Interviewer: The target is a Lin1244/Lin1753-like N-terminal domain-containing protein from a marine metagenome.

Target sequence: MKKKTKKGRPRRYDADYFPHYCRPNTPLEIIIDKYGNEGYAFYYRLQELLGRTNGHSYGYDSELKREYFAKATGVDRKKAEMFINFLCELGEIDKKCWKQDSVIWWQNFVDSLEKLYKKRANDLPTYDDVPTYDESQQV

Starting minibinder sequence: QKVLTMKEAADIMFQAQRGAQPKGEDTSVELRIKESKDGKFAIVTIITRTYKDGKLRTETKTYLVDLTLNQ

The two are predicted to dock like this:
Amino acid sequence: MKKKTKKGRPRRYDADYFPHYCRPNTPLEIIIDKYGNEGYAFYYRLQELLGRTNGHSYGYDSELKREYFAKATGVDRKKAEMFINFLCELGEIDKKCWKQDSVIWWQNFVDSLEKLYKKRANDLPTYDDVPTYDESQQV
Amino acid sequence: QKVLTMKEAADIMFQAQRGAQPKGEDTSVELRIKESKDGKFAIVTIITRTYKDGKLRTETKTYLVDLTLNQ
């Protein structure tokens, strides 16, 4: 049994794991059918990236963020954007967030973390929320 | 005070998020990127938070990136 101190629980807005169901869902079947193992890898590498990103949204609005995204998902930028657009067409990546804000938001993935967040001091993030540990939103 | 290229910064962020962690420690790595308005520079801040034995430790590393190098 893990006991907490009287100083309370720290907030946490990233995840080190997520449920990987053995039975594929329809979007995953479609990306595998069209793109094979590369599609499978991108699907899960993107979820891994979103999981470890505070707030589970990924801003795709600067050159460094685009460079890091490609490195983290293991494909070049052209292919990364092709896969993002494909997941938007499949209804997994939110099309409005992507087109309007250049932000990758995947509601079904975030919802899959609900059980993890029940153990935390803070609720499951929403698209409009900004994670707060302290005042470090600044430089 | 070394100024990083874009590729070096991406590598440092990638390795920071892939590091193995000792058993019994919950670790999160936050990456913050703030790009200058002229697009020539970025500040990368890597914040490592480790929760162990009911205590939170925070470690921060900051890097300056010249976005005009390796373009």
């Amino acid at each position: 049994m893990k006991k907490k101190t009287k100083k309370g629980r720290p907030r946490r807005y990233d995840a080190d794991y997520f449920p990987h169901y053995c039975r594929p869902n329809t979007p995953l079947e479609i990306i595998i059918d069209k793109y094979g193992n590369e599609g499978y890898a991108f699907y899960y590498r993107l979820q891994e990236l979103l999981g470890r990103t505070n707030g589970h949204s990924y801003g795709y609005d600067s050159e460094l963020k685009r460079e890091y995204f490609a490195k983290a998902t293991g494909v070049d930028r052209k292919k990364a954007e092709m896969f993002i657009n494909f997941l938007c067409e499949l209804g997994e990546i939110d099309k409005k967030c992507w087109k309007q804000d250049s932000v990758i938001w995947w509601q079904n993935f975030v919802d899959s973390l609900e059980k993890l967040y029940k153990k935390r001091a803070n609720d499951l993030p929403t698209y409009d929320d900004v994670p707060t540990y302290d005042e470090s939103q600044q430089v | 005070q070394k100024v990083l290229t874009m590729k070096e910064a991406a590598d440092i962020m990638f390795q920071a998020q892939r590091g193995a962690q000792p058993k019994g420690e919950d670790t999160s790595v936050e990456l913050r990127i703030k790009e200058s308005k002229d697009g020539k520079f970025a500040i990368v801040t890597i914040i490592t938070r480790t929760y162990k034995d009911g205590k939170l430790r925070t470690e921060t590393k900051t890097y300056l990136v010249d976005l005009t190098l390796n373009q």

Designer: All structures and outcomes here are computed predictions, unconfirmed by experiment.

Interviewer: The first trial changes the binder's alanine 10 to leucine, aspartate 11 to phenylalanine, alanine 42 to arginine and arginine 49 to proline. What outcome do you anticipate?

Designer: A large predicted decline, with no reliable docking arrangement. In the starting helix, Ala10 rests against target Tyr68 and Asp11 forms a salt bridge with target Lys71. Crowding, lost charge pairing or a strand disrupted by proline could each contribute.

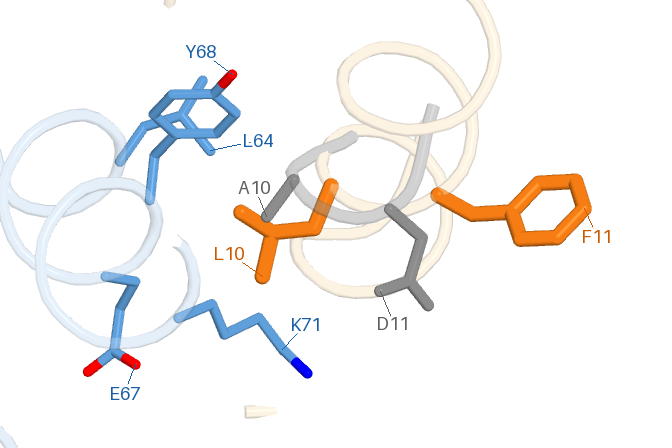
Alanine 10 to leucine and aspartate 11 to phenylalanine near target Tyr68 and Lys71, with old side chains gray, new ones orange and target residues blue. Each close-up shows one of several predicted models, with close polar atoms joined by dashes; the text counts only contacts that most of the models share.

Interviewer: Is the leucine 31 to phenylalanine variant a weaker or stronger partner?

Designer: Apparently neither, in the prediction. Either side chain reaches from the binder's first strand to target Tyr68, so the ring seems to add little. The starting design remains the current lead.

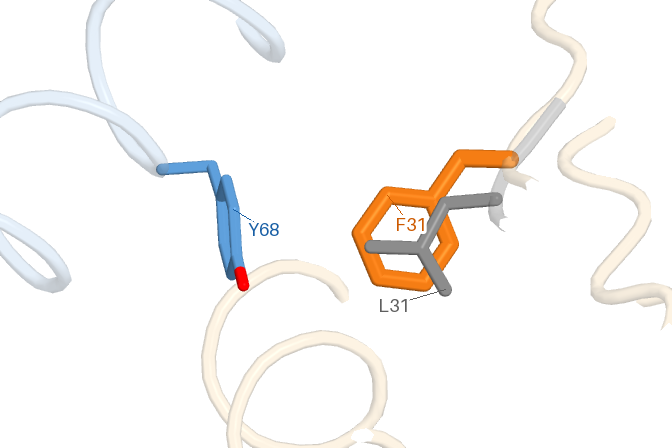
Leucine 31 to phenylalanine beside target Tyr68.

Interviewer: Does isoleucine 33 to valine weaken binding?

Designer: No, it is predicted to strengthen it, and this becomes the current lead. Valine keeps this strand's contact with target Leu64 and Lys65. Elsewhere, binder Tyr51 gains a hydrogen bond to the target's Gly8 backbone and binder Thr58 to target Gln138, although binder Lys7 loses its salt bridge to target Glu67. The smaller side chain may let the sheet settle closer.

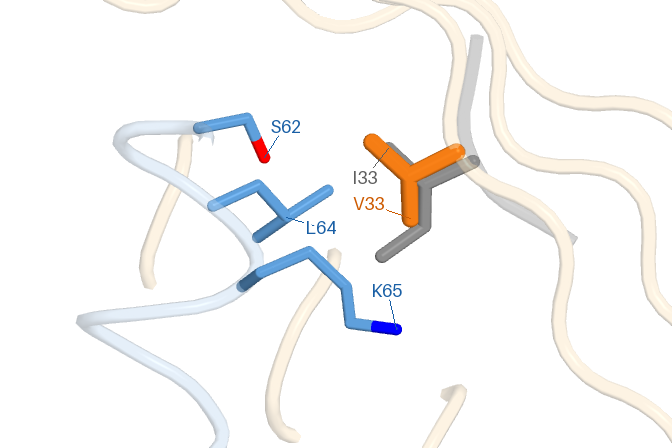
Isoleucine 33 to valine near target Ser62, Leu64 and Lys65.

Interviewer: If we swap in phenylalanine 14 to glutamate, serine 28 to phenylalanine, leucine 56 to isoleucine and valine 65 to proline, does the binder hold on differently?

Designer: Yes, its predicted hold falls sharply, and no dependable pose emerges. Binder Phe14 lies against target Tyr68 and Lys71, where glutamate would offer less nonpolar surface, and proline could distort the binder's third strand. Neither can be blamed alone.

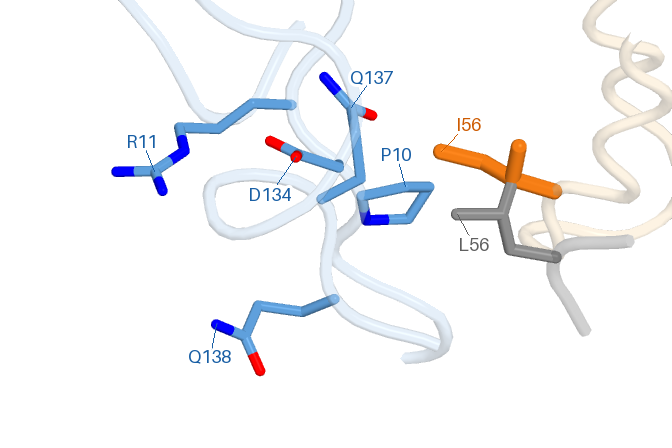
Leucine 56 to isoleucine near target Pro10 and Gln137.

Interviewer: What would you expect from valine 65 to glutamate by itself?

Designer: A large predicted decline. Both side chains only graze target Leu64, so direct contact explains little. Binder Gln17 loses its hydrogen bond to the target's Arg52 backbone, and other contacts rearrange. Perhaps valine supports the binder's own fold, which a charge would unsettle.

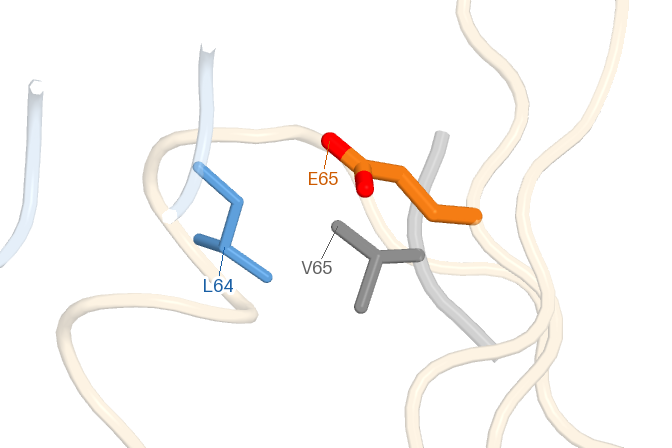
Valine 65 to glutamate beside target Leu64.

Interviewer: Take glutamine 21 to valine, serine 28 to threonine, glutamate 30 to tyrosine and leucine 56 to lysine. Weaker or stronger?

Designer: Weaker, the prediction suggests. Binder Tyr30 adds contact with target Tyr133, but position 21 loses its hydrogen bond to target Asp16, position 28 loosens from target Arg12, and position 56 leaves target Pro10 and Gln137. Together, the losses seem to outweigh the gain.

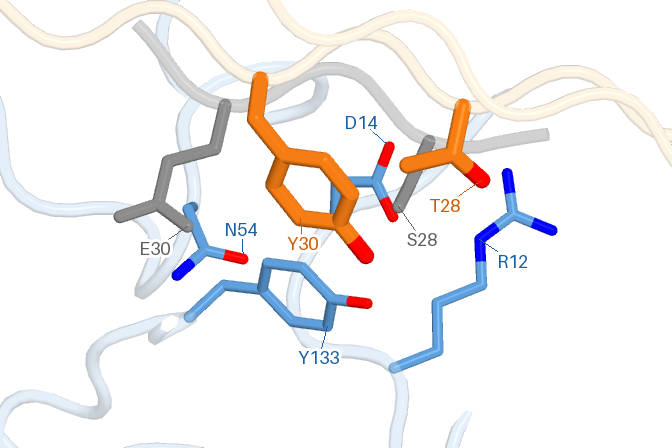
Glutamate 30 to tyrosine and serine 28 to threonine near target Arg12, Asn54 and Tyr133.

Interviewer: Does arginine 49 to histidine make a weaker binder?

Designer: Yes, it is modelled as weaker. Both residues touch target Tyr133 from the second strand, and binder Ser28 even gains a hydrogen bond to target Asp14, so the contacts don't explain it. Arginine's reach and positive charge may suit that aromatic ring better.

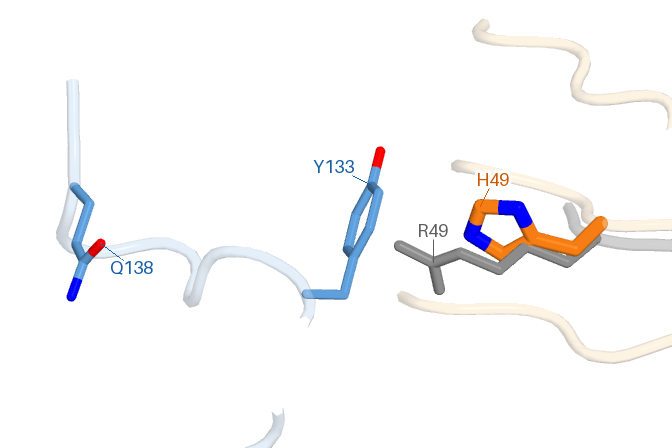
Arginine 49 to histidine near target Tyr133 and Gln138.

Interviewer: With aspartate 11 to glutamate, does the hold change?

Designer: Not really, as computed. The longer acid keeps the salt bridge to target Lys71 and lies along its side chain, while binder Lys7 pairs with target Glu67 again. Either acid seems to serve, and the current lead keeps aspartate.

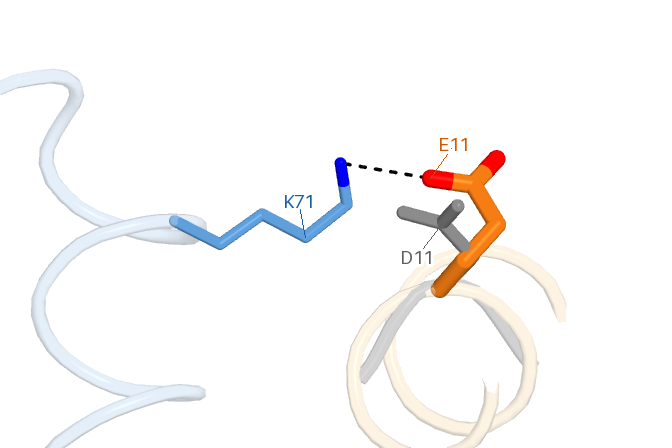
Aspartate 11 to glutamate beside target Lys71.

Interviewer: What do you anticipate from leucine 67 to tyrosine?

Designer: A large predicted improvement, making this the current lead. In this binder loop, leucine only skims target Leu64. Tyrosine settles against target Glu63 and Leu64 and hydrogen-bonds to the Leu64 backbone. A ring tipped with a hydroxyl can both cover surface and reach a polar partner, which probably outweighs binder Thr58 losing its bond to target Gln138.

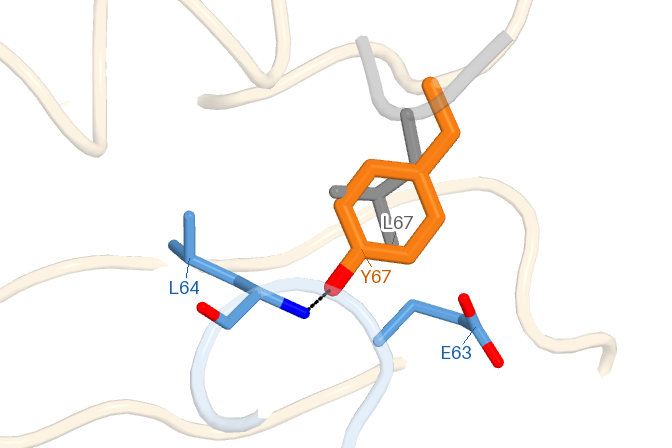
Leucine 67 to tyrosine beside target Glu63 and Leu64.

Interviewer: Is a variant with glutamine 17 to proline, glutamine 21 to alanine, valine 33 to isoleucine and tyrosine 51 to phenylalanine weaker or stronger?

Designer: Much weaker, by prediction. Binder Gln17 hydrogen-bonds to target Arg52 and Tyr68, whereas proline merely touches Arg52 and could bend the helix. That is a plausible cause, though the set also undoes the earlier valine edit. Position 51 keeps its contact with target Arg9 and Pro10.

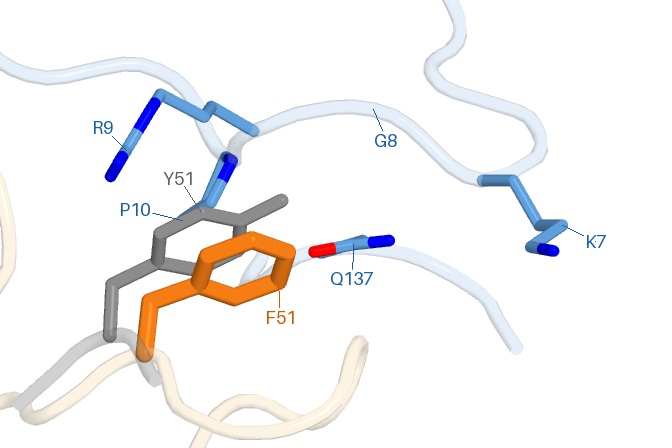
Tyrosine 51 to phenylalanine near target Arg9 and Pro10.

Interviewer: Do phenylalanine 14 to valine, arginine 49 to lysine, tyrosine 51 to histidine and glutamate 59 to tyrosine weaken binding?

Designer: Yes, in the prediction. Binder Val14 and Lys49 keep their predecessors' partners, but His51 loses target Arg9, and position 59 still makes no lasting contact. Binder Gln17 also loses hydrogen bonds to the target's Arg52 backbone and Tyr68. Smaller side chains may support the interface less well, though no edit is isolated.

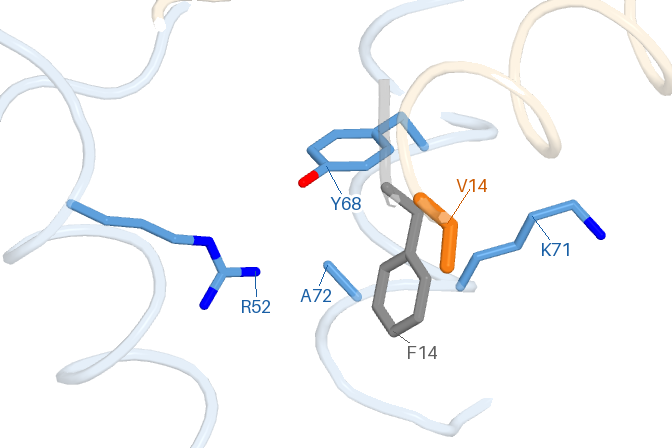
Phenylalanine 14 to valine near target Tyr68 and Lys71.

Interviewer: If we swap in only tyrosine 51 to phenylalanine, is the hold different?

Designer: It is predicted to be about the same, so the current lead stands. The ring stays against target Pro10, though contact with target Arg9 goes. The hydroxyl appears dispensable.

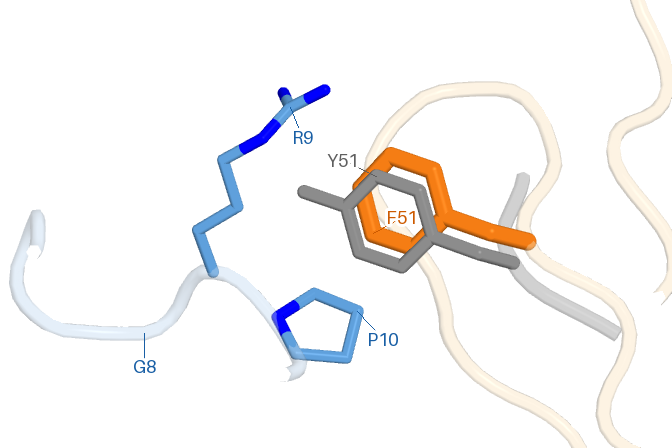
Tyrosine 51 to phenylalanine beside target Gly8, Arg9 and Pro10.

Interviewer: What would you expect from methionine 6 to leucine, aspartate 11 to methionine, glutamate 30 to glutamine and glutamate 35 to phenylalanine?

Designer: A steep predicted decline, with the binder shifting position. Its Leu6 keeps methionine's partners, but removing the acids costs the salt bridge to target Lys71 and hydrogen bonds to target Asn54 and the Glu63 backbone. Binder Tyr67 also loses its backbone partner. These polar links may collectively hold the binder in register.

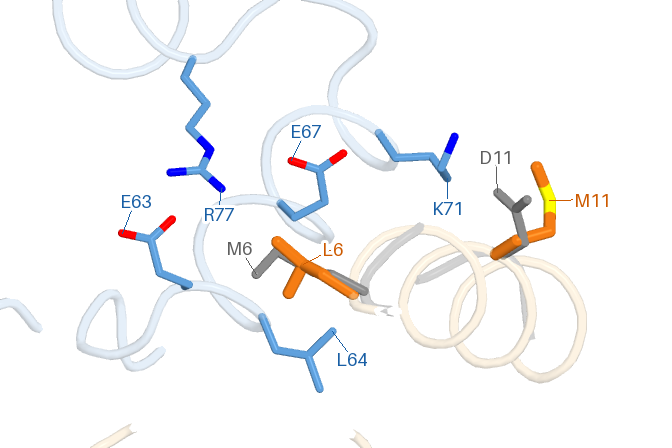
Methionine 6 to leucine and aspartate 11 to methionine near target Glu63, Leu64, Glu67 and Lys71.

Interviewer: Consider phenylalanine 14 to tryptophan, tyrosine 51 to phenylalanine, leucine 56 to tyrosine and threonine 58 to isoleucine. A weaker or stronger partner?

Designer: Stronger, the prediction indicates, and it becomes the current lead. Binder Trp14 extends beyond target Tyr68 and Lys71 to Ala72. Binder Tyr56 keeps target Pro10 and adds a hydrogen bond to target Gln137, which binder Ile58 now also leans against. The position 51 edit is neutral alone, so the gain probably comes from broader coverage among the others.

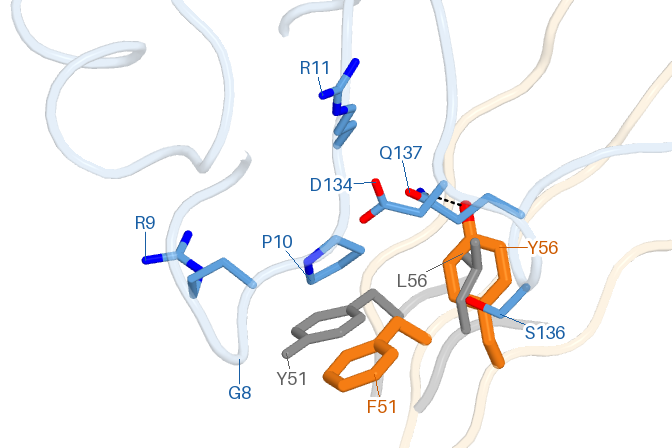
Leucine 56 to tyrosine and tyrosine 51 to phenylalanine near target Pro10 and Gln137.

Interviewer: Does glutamine 17 to glutamate weaken binding?

Designer: No, predicted binding is about unchanged. Glutamate keeps the hydrogen bond to target Tyr68 and trades those to target Arg52 for a salt bridge. The exchange seems even, and glutamine stays.

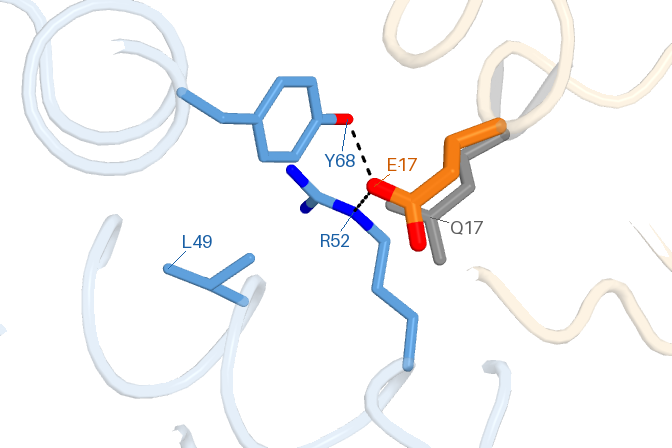
Glutamine 17 to glutamate near target Arg52 and Tyr68.

Interviewer: And with glutamine 17 to tyrosine, does the hold change?

Designer: Yes, it is predicted to loosen. Tyrosine touches target Arg52 but loses the hydrogen bonds to it and to target Tyr68. This site seems to need a flexible polar side chain of glutamine's length.

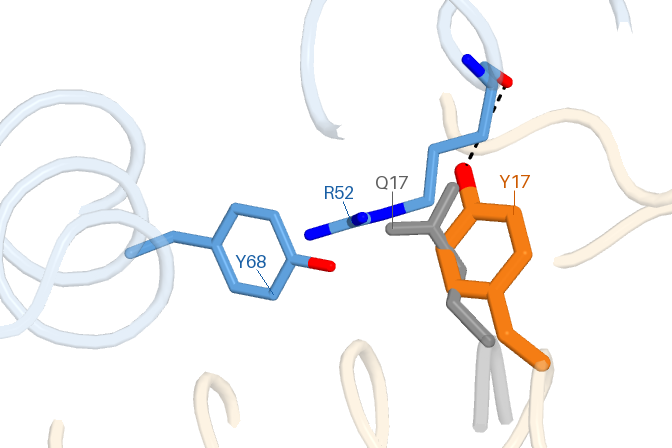
Glutamine 17 to tyrosine near target Arg52 and Tyr68.

Interviewer: What do you anticipate from glutamine 17 to glycine, glutamate 30 to lysine, leucine 31 to alanine and phenylalanine 51 to tyrosine?

Designer: A large predicted decline, in a different pose. These positions give up target Arg52, Asn54, Tyr68 and Pro10, and the binder's first strand instead pairs with the target's tail, from Gln137 to Val139. Removing several anchors together probably permits the move.

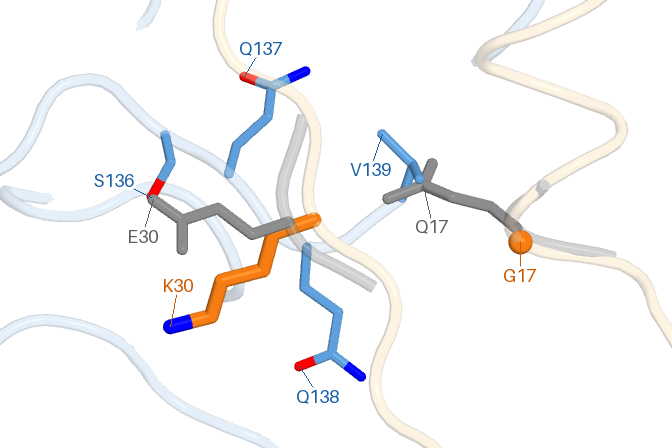
Glutamate 30 to lysine and glutamine 17 to glycine near target Ser136 to Val139, with the old binder laid onto the new pose.

Interviewer: Which design is best overall?

Designer: The one carrying Trp14, Val33, Phe51, Tyr56, Ile58 and Tyr67. Its interface is confidently modelled, and it is predicted to bind far better than the start.

Final sequence: QKVLTMKEAADIMWQAQRGAQPKGEDTSVELRVKESKDGKFAIVTIITRTFKDGKYRIETKTYLVDYTLNQ

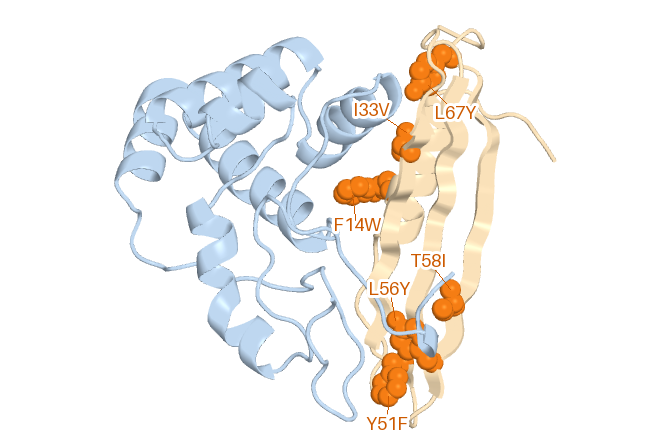
The whole final complex, with the target pale blue, the binder pale orange and side chains that differ from the start as orange spheres.

Interviewer: What does this target want from a binder?

Designer: The predictions favor nonpolar cover over target Leu64 and Tyr68, supplied by binder Met6, Ala9, Ala10, Met13, a large aromatic at 14, leucine or phenylalanine at 31 and a compact valine at 33. Tyrosine at 67, reaching the target's Leu64 backbone, gives the clearest single gain.

Around that patch, they favor an acid at binder position 11 for target Lys71, glutamine or glutamate at 17 for target Arg52 and Tyr68, and arginine at 49 for target Tyr133. Target Pro10 and Gln137 suit phenylalanine or tyrosine at 51 and, on evidence from combined edits, Tyr56 and Ile58.

They argue against glutamate at binder position 65, tyrosine at 17 and histidine at 49. Less certainly, avoid prolines within the helix or strands, and avoid stripping the acids at 11, 30 and 35 together.